# Side-chain choices in a minibinder against a Fusarium tautomerase-like protein

Target, a Fusarium tautomerase cis-CaaD-like domain-containing protein: MYDGLVFNAHNIGFMSSYFSAEKAVNIQPIQILWTTILSTWFPALGEKAYKIAHKALGSPDKKETDAILVKVQYVWGEPSGGFQEHEIFVTECKSWEHDTDEGWTLAADQLKDYLRDNDPHGSWTMFGAVAIGTKVQIYEWRGEKTTTSLTPIYWQLDLGSATDRCTFEKAMERARSGGWDYAQMHKQFTVG

Starting minibinder, 63 residues: PTEDEMMEMFLRLSKEAGLTPEQVEALRPSVKFVYRLNKDDPNFNKEEAASVIRQLIAMIKAQ

This is the structural model for those sequences.
Amino acid sequence: MYDGLVFNAHNIGFMSSYFSAEKAVNIQPIQILWTTILSTWFPALGEKAYKIAHKALGSPDKKETDAILVKVQYVWGEPSGGFQEHEIFVTECKSWEHDTDEGWTLAADQLKDYLRDNDPHGSWTMFGAVAIGTKVQIYEWRGEKTTTSLTPIYWQLDLGSATDRCTFEKAMERARSGGWDYAQMHKQFTVG
Amino acid sequence: PTEDEMMEMFLRLSKEAGLTPEQVEALRPSVKFVYRLNKDDPNFNKEEAASVIRQLIAMIKAQ
Repeated sequence: MYDGLVFNAHNIGFMSSYFSAEKAVNIQPIQILWTTILSTWFPALGEKAYKIAHKALGSPDKKETDAILVKVQYVWGEPSGGFQEHEIFVTECKSWEHDTDEGWTLAADQLKDYLRDNDPHGSWTMFGAVAIGTKVQIYEWRGEKTTTSLTPIYWQLDLGSATDRCTFEKAMERARSGGWDYAQMHKQFTVG
Repeated sequence: PTEDEMMEMFLRLSKEAGLTPEQVEALRPSVKFVYRLNKDDPNFNKEEAASVIRQLIAMIKAQ
């Protein structure tokens, strides 16, 4: 049975951060929105624990900040002490000025370059996203024996629509439920 | 609800709560925004809309 949206009218954190991001002229309100979204879906407390990390990306044109990666890391404890942390989802956030066909293409290339550098075998990160303002394109990141690929799934979602939020939440559920199991399954192929 | 129904509900609940005209005008854009983002959510019925409006009213009165 469908239980309704997590990102609904009663989610004041989402509503407030969406309101600011929708009219933002810089990247910070967009970073705040996506941090709010991902920390809601990937909480720090629970049976499976997560944390949110950020990385600023510079522009090739020498602007100070072109994009901010909002990264979900799955965390578990080791029997010998200490912790392991692995990225299972990455959202590349950009300001509204990049909401053009060229901007979406360049952002996807940036995300692909990041994933190729940081998870070239697709062992940990199953999904990524490009978020420009309050719009988002979700991608599946696959590492196969011969190639890696970043494949768009669903359409470009507009989070101002409850229907598109429903699709987005289905993707988040897939990322949360499958990310750790997928990474564990591929560990034996990355030894060496 | 429709937008008209939600705005009528907002004005009624605001009067019941004793909001000043300044408080009503301060909240009006927020109520319209909540409607716009949630109007196509099948779970956003009249009871849910009233609940969110009461929450917004409570928040502005706490200031």

The target site combined a hydrophobic helical surface (I12, F14, M15, Y18, F19) with nearby loops and the charged residues E22 and R165. All structures and binding effects described here came from computation, not measurement.

The binder's second helix laid F33, V34 and L37 across that surface, with R36 and N38 making polar contacts. Binder loop residues D40 and F44 reached target A162 and A9, respectively, while the third helix ran past target H10 and I12. Each trial was made from, and compared with, the baseline: the best design up to that point.

## Trial 1: L37K + N43G

For L37K + N43G, the predicted result was a large loss of binding relative to the starting baseline. Binder L37 had nestled against target M15, Y18 and G160, its backbone hydrogen-bonded to target R165. The variant could not be placed reliably. Burying a charged lysine there was probably costly, though glycine may also have loosened the binder's loop.

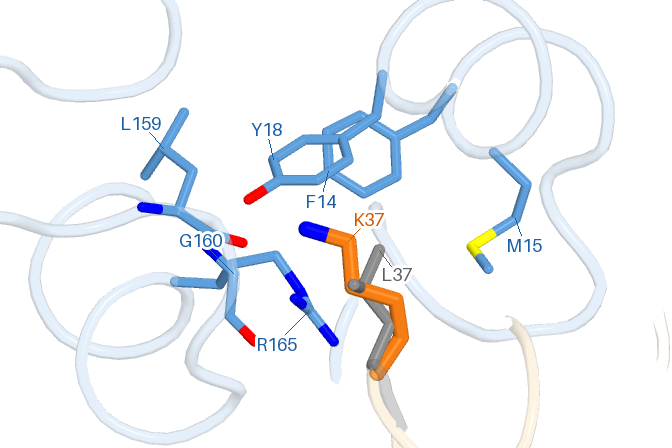
L37K laid onto the earlier pose, with the old side chain gray, the new one orange and target residues, including M15, Y18 and R165, blue. Only one of the repeated predictions is pictured each time, with dashes for its possible hydrogen bonds; the description keeps to bonds found in a majority of the models.

## Trial 2: Q55R + M59I

Set against the baseline, Q55R + M59I was a roughly equivalent binder in the prediction and was not kept. Binder Q55 and M59 had both rested on target I12. R55 preserved that contact, plausibly through its aliphatic stem, while I59 had no consistent partner, suggesting that the methionine's contact was dispensable here.

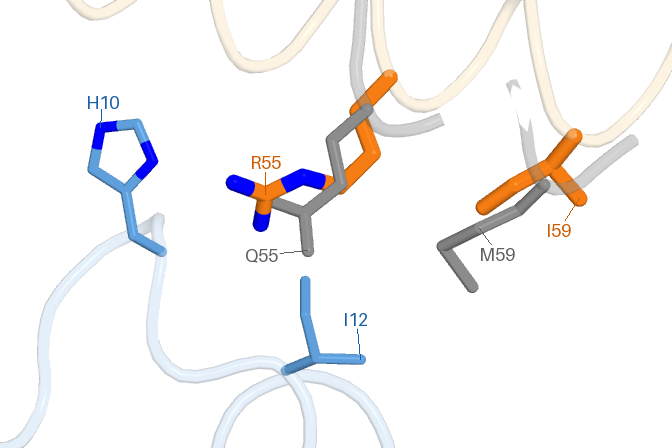
Q55R + M59I beside target H10 and I12.

## Trial 3: R36E + L37I

Following R36E + L37I, the modelled complex showed severely impaired binding. Binder R36 had formed a salt bridge with target E22, so glutamate would bring like charges together. Isoleucine also branches closer to the backbone than leucine, which might alter the fit against target M15 and Y18. No dependable arrangement emerged, and either replacement could have contributed.

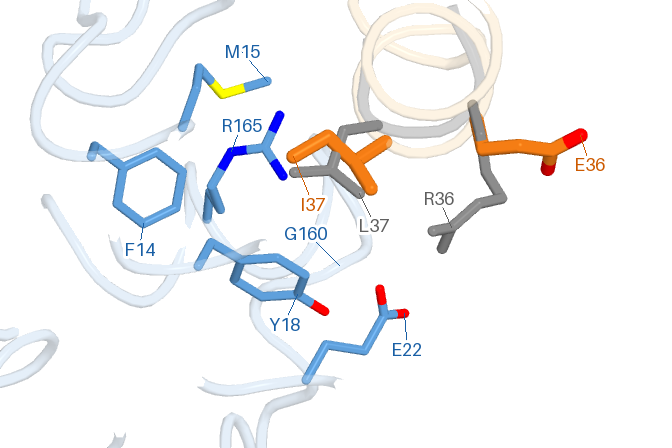
R36E + L37I with target M15, Y18, E22 and R165.

## Trial 4: L37W + S51T

With L37W + S51T, the binder was expected to bind far less strongly, and its position became uncertain. Binder S51 had only grazed target H10, whereas L37 sat among target M15, Y18 and G160. Tryptophan's bulky double ring was the likelier problem, since hydrophobicity helps little if a side chain cannot fit.

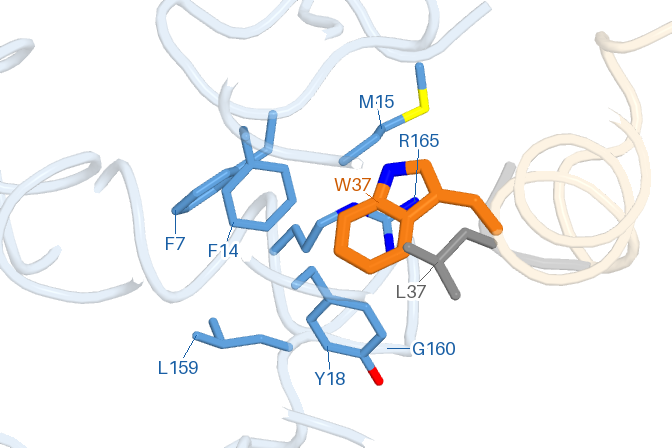
L37W among target F7, F14, M15, Y18 and G160.

## Trial 5: L37F + M59Q

According to the prediction, L37F + M59Q bound much worse than the baseline, without a trustworthy binding geometry. A rigid phenyl ring may have fitted poorly where leucine had met target M15 and Y18. Glutamine also put a polar group where binder M59 had touched target I12, so the ring's effect was not isolated.

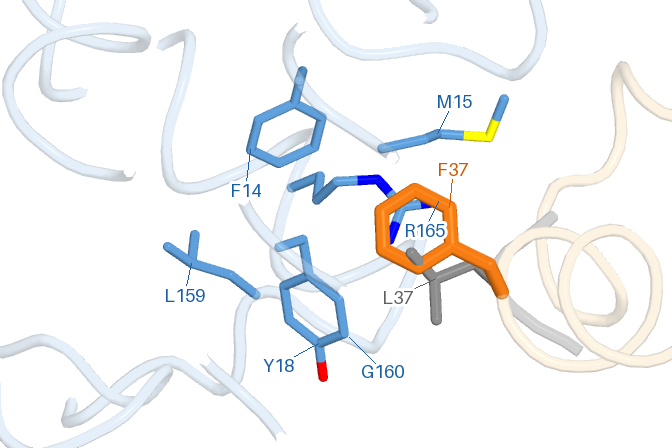
L37F with target F14, M15, Y18 and L159.

## Trial 6: R36H + D40L

Computed binding for R36H + D40L came out as a large loss against the baseline, with no settled placement. Histidine, shorter and mostly neutral, would struggle to reproduce the salt bridge to target E22. Binder D40 had hydrogen-bonded to target S161 and the backbone of A162, which leucine's side chain cannot do.

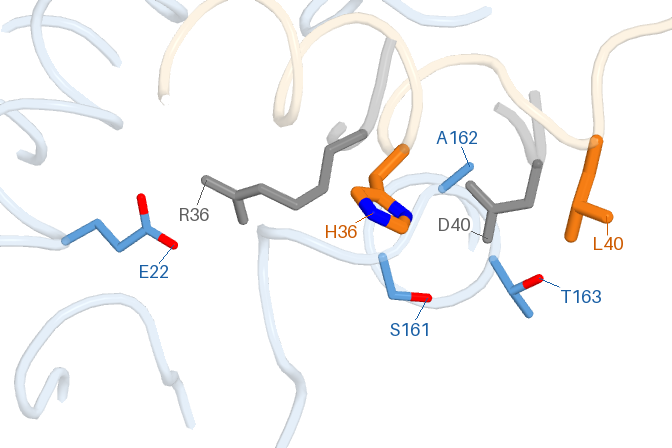
R36H + D40L near target E22, S161, A162 and T163.

## Trial 7: F33M + L37P

The F33M + L37P variant was a far weaker predicted binder than the baseline, and its contacts could not be assigned. Binder F33 had covered target M15, Y18 and F19, next to L37. Methionine gave up that aromatic face, while proline, lacking a backbone NH, probably disturbed the helix carrying both positions.

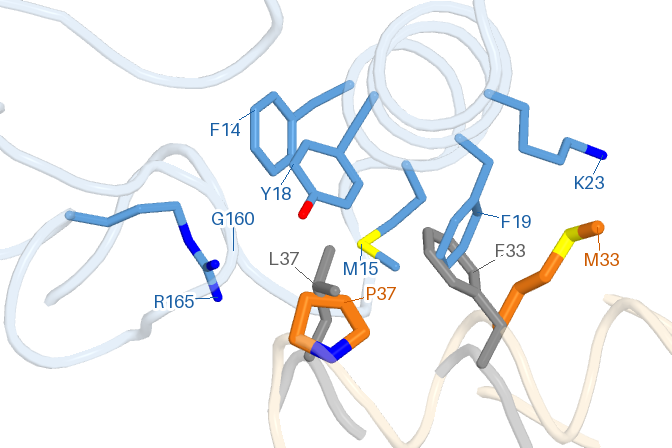
F33M + L37P facing target M15, Y18, F19 and R165.

## Trial 8: L37D + V52S

After L37D + V52S, modelled binding was greatly impaired and no reliable complex emerged. Aspartate would put a charge against target M15 and Y18, and serine would offer less nonpolar surface where binder V52 had met target A9 and H10. Both replacements plausibly made these surfaces less favorable to bury.

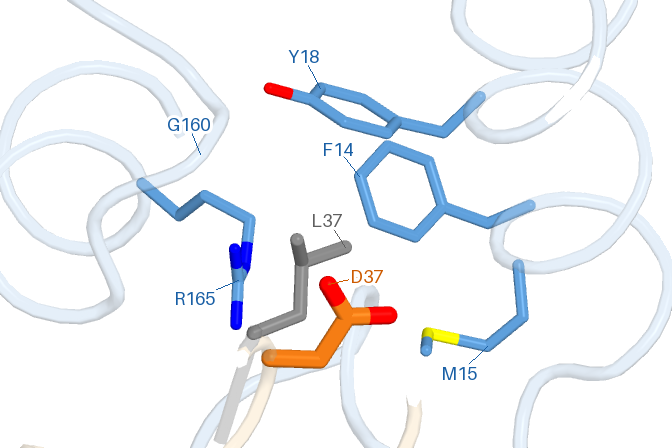
L37D laid onto the earlier pose, near target F14, M15, Y18 and R165.

## Trial 9: N43T + F44I

Edited by N43T + F44I, the binder was predicted to bind much less strongly. Binder T43 settled against target G4, which asparagine had only brushed. However, F44 had leaned on target A9, and I44 merely skimmed N8, A9 and H10 there. Losing the ring's packing may have outweighed the new threonine contact.

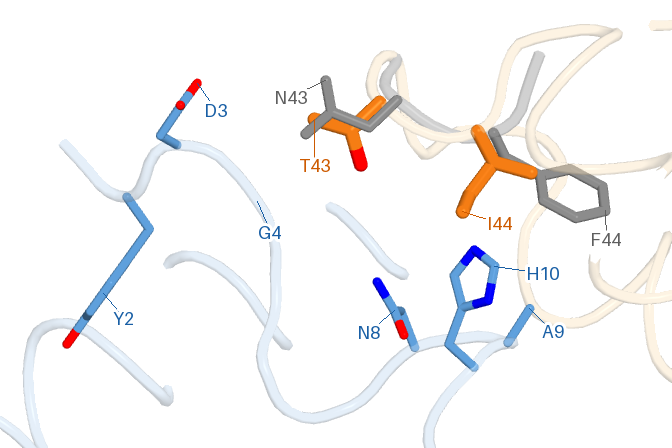
N43T + F44I beside target G4, N8, A9 and H10.

## Trial 10: R36I + E48W

The prediction had R36I + E48W binding far worse than the baseline, in no well-defined orientation. Binder R36 had paired with target E22, and binder E48 had hydrogen-bonded to target H10. Hydrophobic replacements probably suited these polar partners poorly, although their separate costs remained unknown.

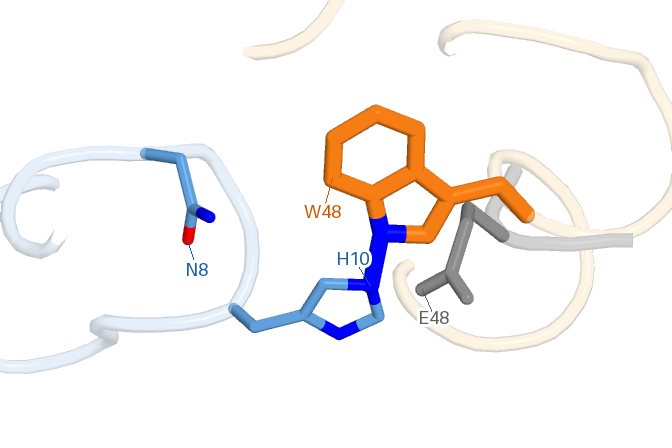
E48W near target N8 and H10.

## Trial 11: D41S + M59L

For D41S + M59L, the computed outcome was a large drop in binding, with the binder's placement unresolved. Binder D41 had made only glancing contact with target L5, N8 and A162, and M59's contact with target I12 had seemed dispensable in trial 2. The contacts did not explain this loss.

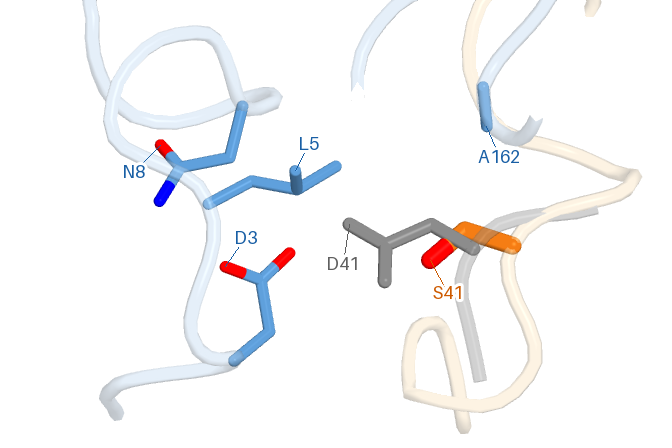
D41S with target D3, L5, N8 and A162.

## Trial 12: V34I + L37M

Compared with the baseline, V34I + L37M was a stronger predicted binder, and it replaced the starting design as the baseline. Binder I34 stayed against target M15. M37 retained leucine's contacts, including the backbone hydrogen bond to target R165, and also reached target F14. Elsewhere, binder D40 gained a hydrogen bond to target T163.

Flexible, unbranched methionine may have extended into the hydrophobic site without the crowding a ring could cause. Isoleucine's extra carbon could have helped too, so the credit belonged to the pair.

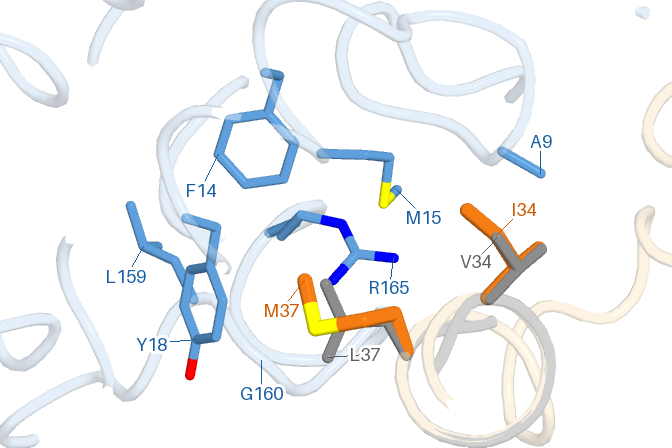
V34I + L37M against target F14, M15, Y18 and R165.

## Trial 13: R36N + N38F

Following R36N + N38F, predicted binding fell sharply, leaving no credible docking arrangement. Binder N38 had hydrogen-bonded to target R165 and the backbone of A9, linking two parts of the site. Phenylalanine's side chain cannot make those bonds, and neutral N36 could not supply the salt bridge to target E22.

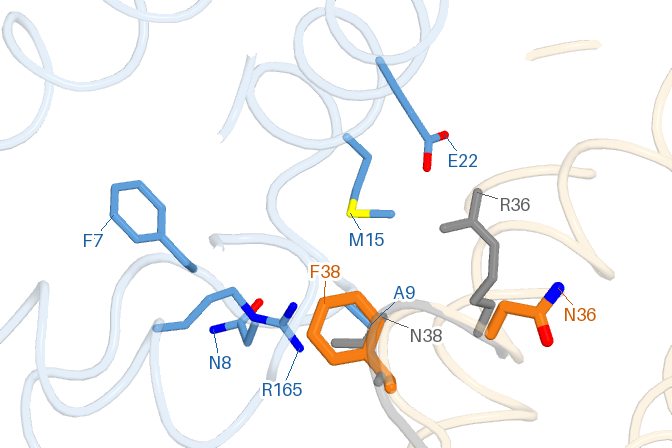
R36N + N38F with target A9, M15, E22 and R165.

## Trial 14: F33S + M37V

With F33S + M37V, the binder was expected to bind less strongly. Binder S33 kept target F19 but lost M15 and Y18. V37 held most of methionine's contacts, trading target F14 for F19, and binder I34 shifted from target M15 to F19. The smaller side chains apparently let the helix settle differently, covering the hydrophobic surface less well.

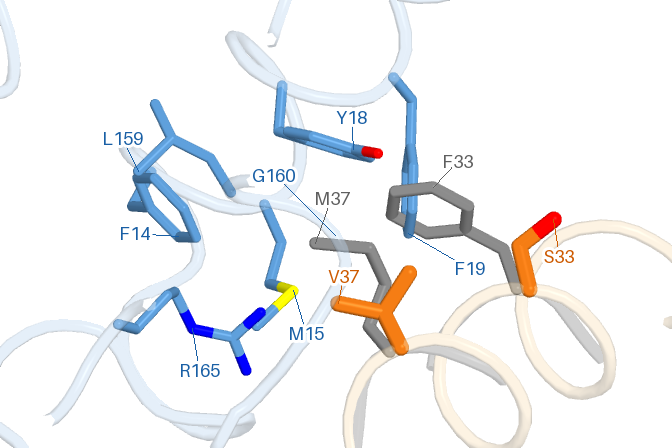
F33S + M37V beside target F14, M15, Y18 and F19.

## Trial 15: R36N + M37V

By the prediction, R36N + M37V bound far worse than the baseline and could not be positioned with confidence. Valine had remained docked in trial 14, despite losing target F14, which cast suspicion on the missing salt bridge to target E22. That remained an inference, because binder R36 was not replaced alone.

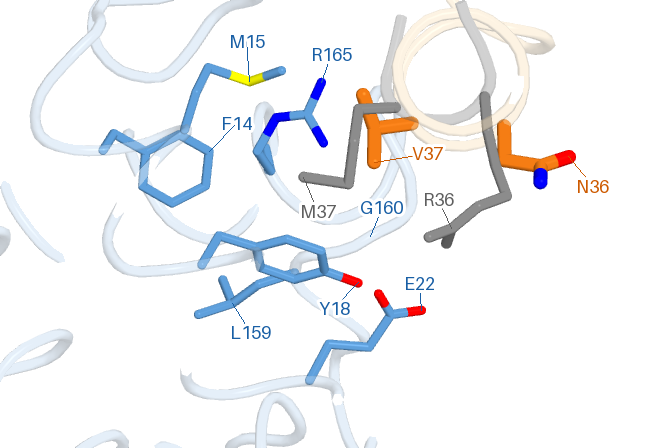
R36N + M37V near target F14, M15, Y18 and E22.

## Trial 16: S30F + I60E

Modelled binding for S30F + I60E showed a gain, and this variant became the baseline. Binder S30 had lacked a consistent partner, whereas F30 lay against target M15, S16 and F19. Binder position 60 had no lasting target contact before or after, and D40 lost its hydrogen bond to target T163. Broader hydrophobic coverage was the likeliest explanation, though an indirect contribution from E60 was possible.

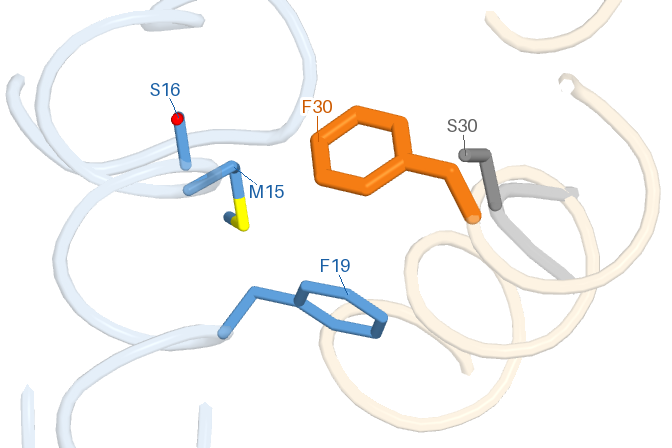
S30F with target M15, S16 and F19.

## Trial 17: P29D + A50E

Set against the baseline, P29D + A50E was a stronger binder in the prediction and was kept. Binder D29, like proline before it, only brushed target F19, and neither A50 nor E50 engaged the target steadily. Contacts did not account for the gain; altered helix behavior or overall charge might have.

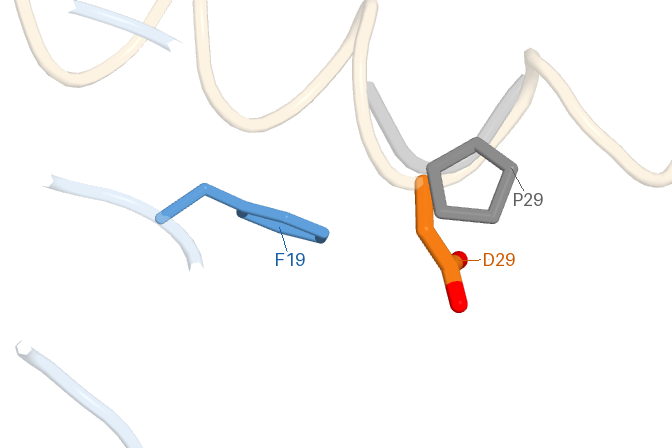
P29D beside target F19.

## The resulting design

The best design overall came from trial 17 and carried P29D + S30F + V34I + L37M + A50E + I60E. It was predicted to bind far better than the start, with a confidently modelled interface.

Final sequence: PTEDEMMEMFLRLSKEAGLTPEQVEALRDFVKFIYRMNKDDPNFNKEEAESVIRQLIAMEKAQ

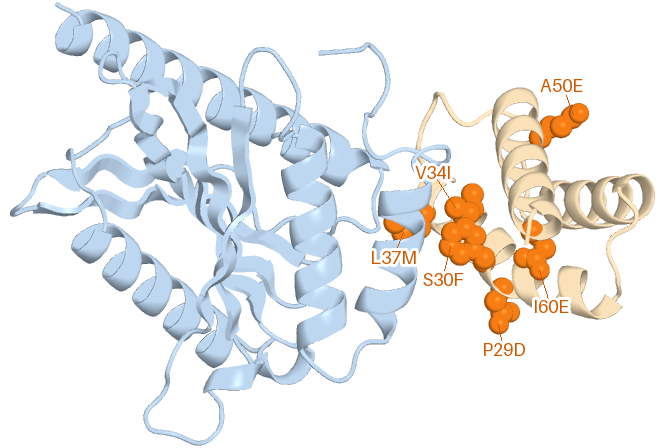
The whole final complex, with the target pale blue, the binder pale orange and side chains that differ from the start as orange spheres.

## What this target wants from a binder

The predictions favored a broad hydrophobic face on the binder's second helix: aromatic F30 and F33, aliphatic I34 and flexible M37, together covering target F14, M15, Y18 and F19. Around it, they favored keeping matched polar groups, with binder R36 pairing with target E22, N38 hydrogen-bonding to target A9 and R165, D40 to the backbone of target A162, and E48 to target H10. Binder F44 and V52 supplied nonpolar packing near target A9, while positions 55 and 59, beside target I12, tolerated Q55R + M59I.

The predictions disfavored variants with a charge, an aromatic ring or proline at binder position 37, smaller side chains at 33 or 44, or the loss of those polar partners. D41S + M59L also fared badly, for unclear reasons. Because replacements always came in pairs, these preferences are firmer for the combinations than for any single residue.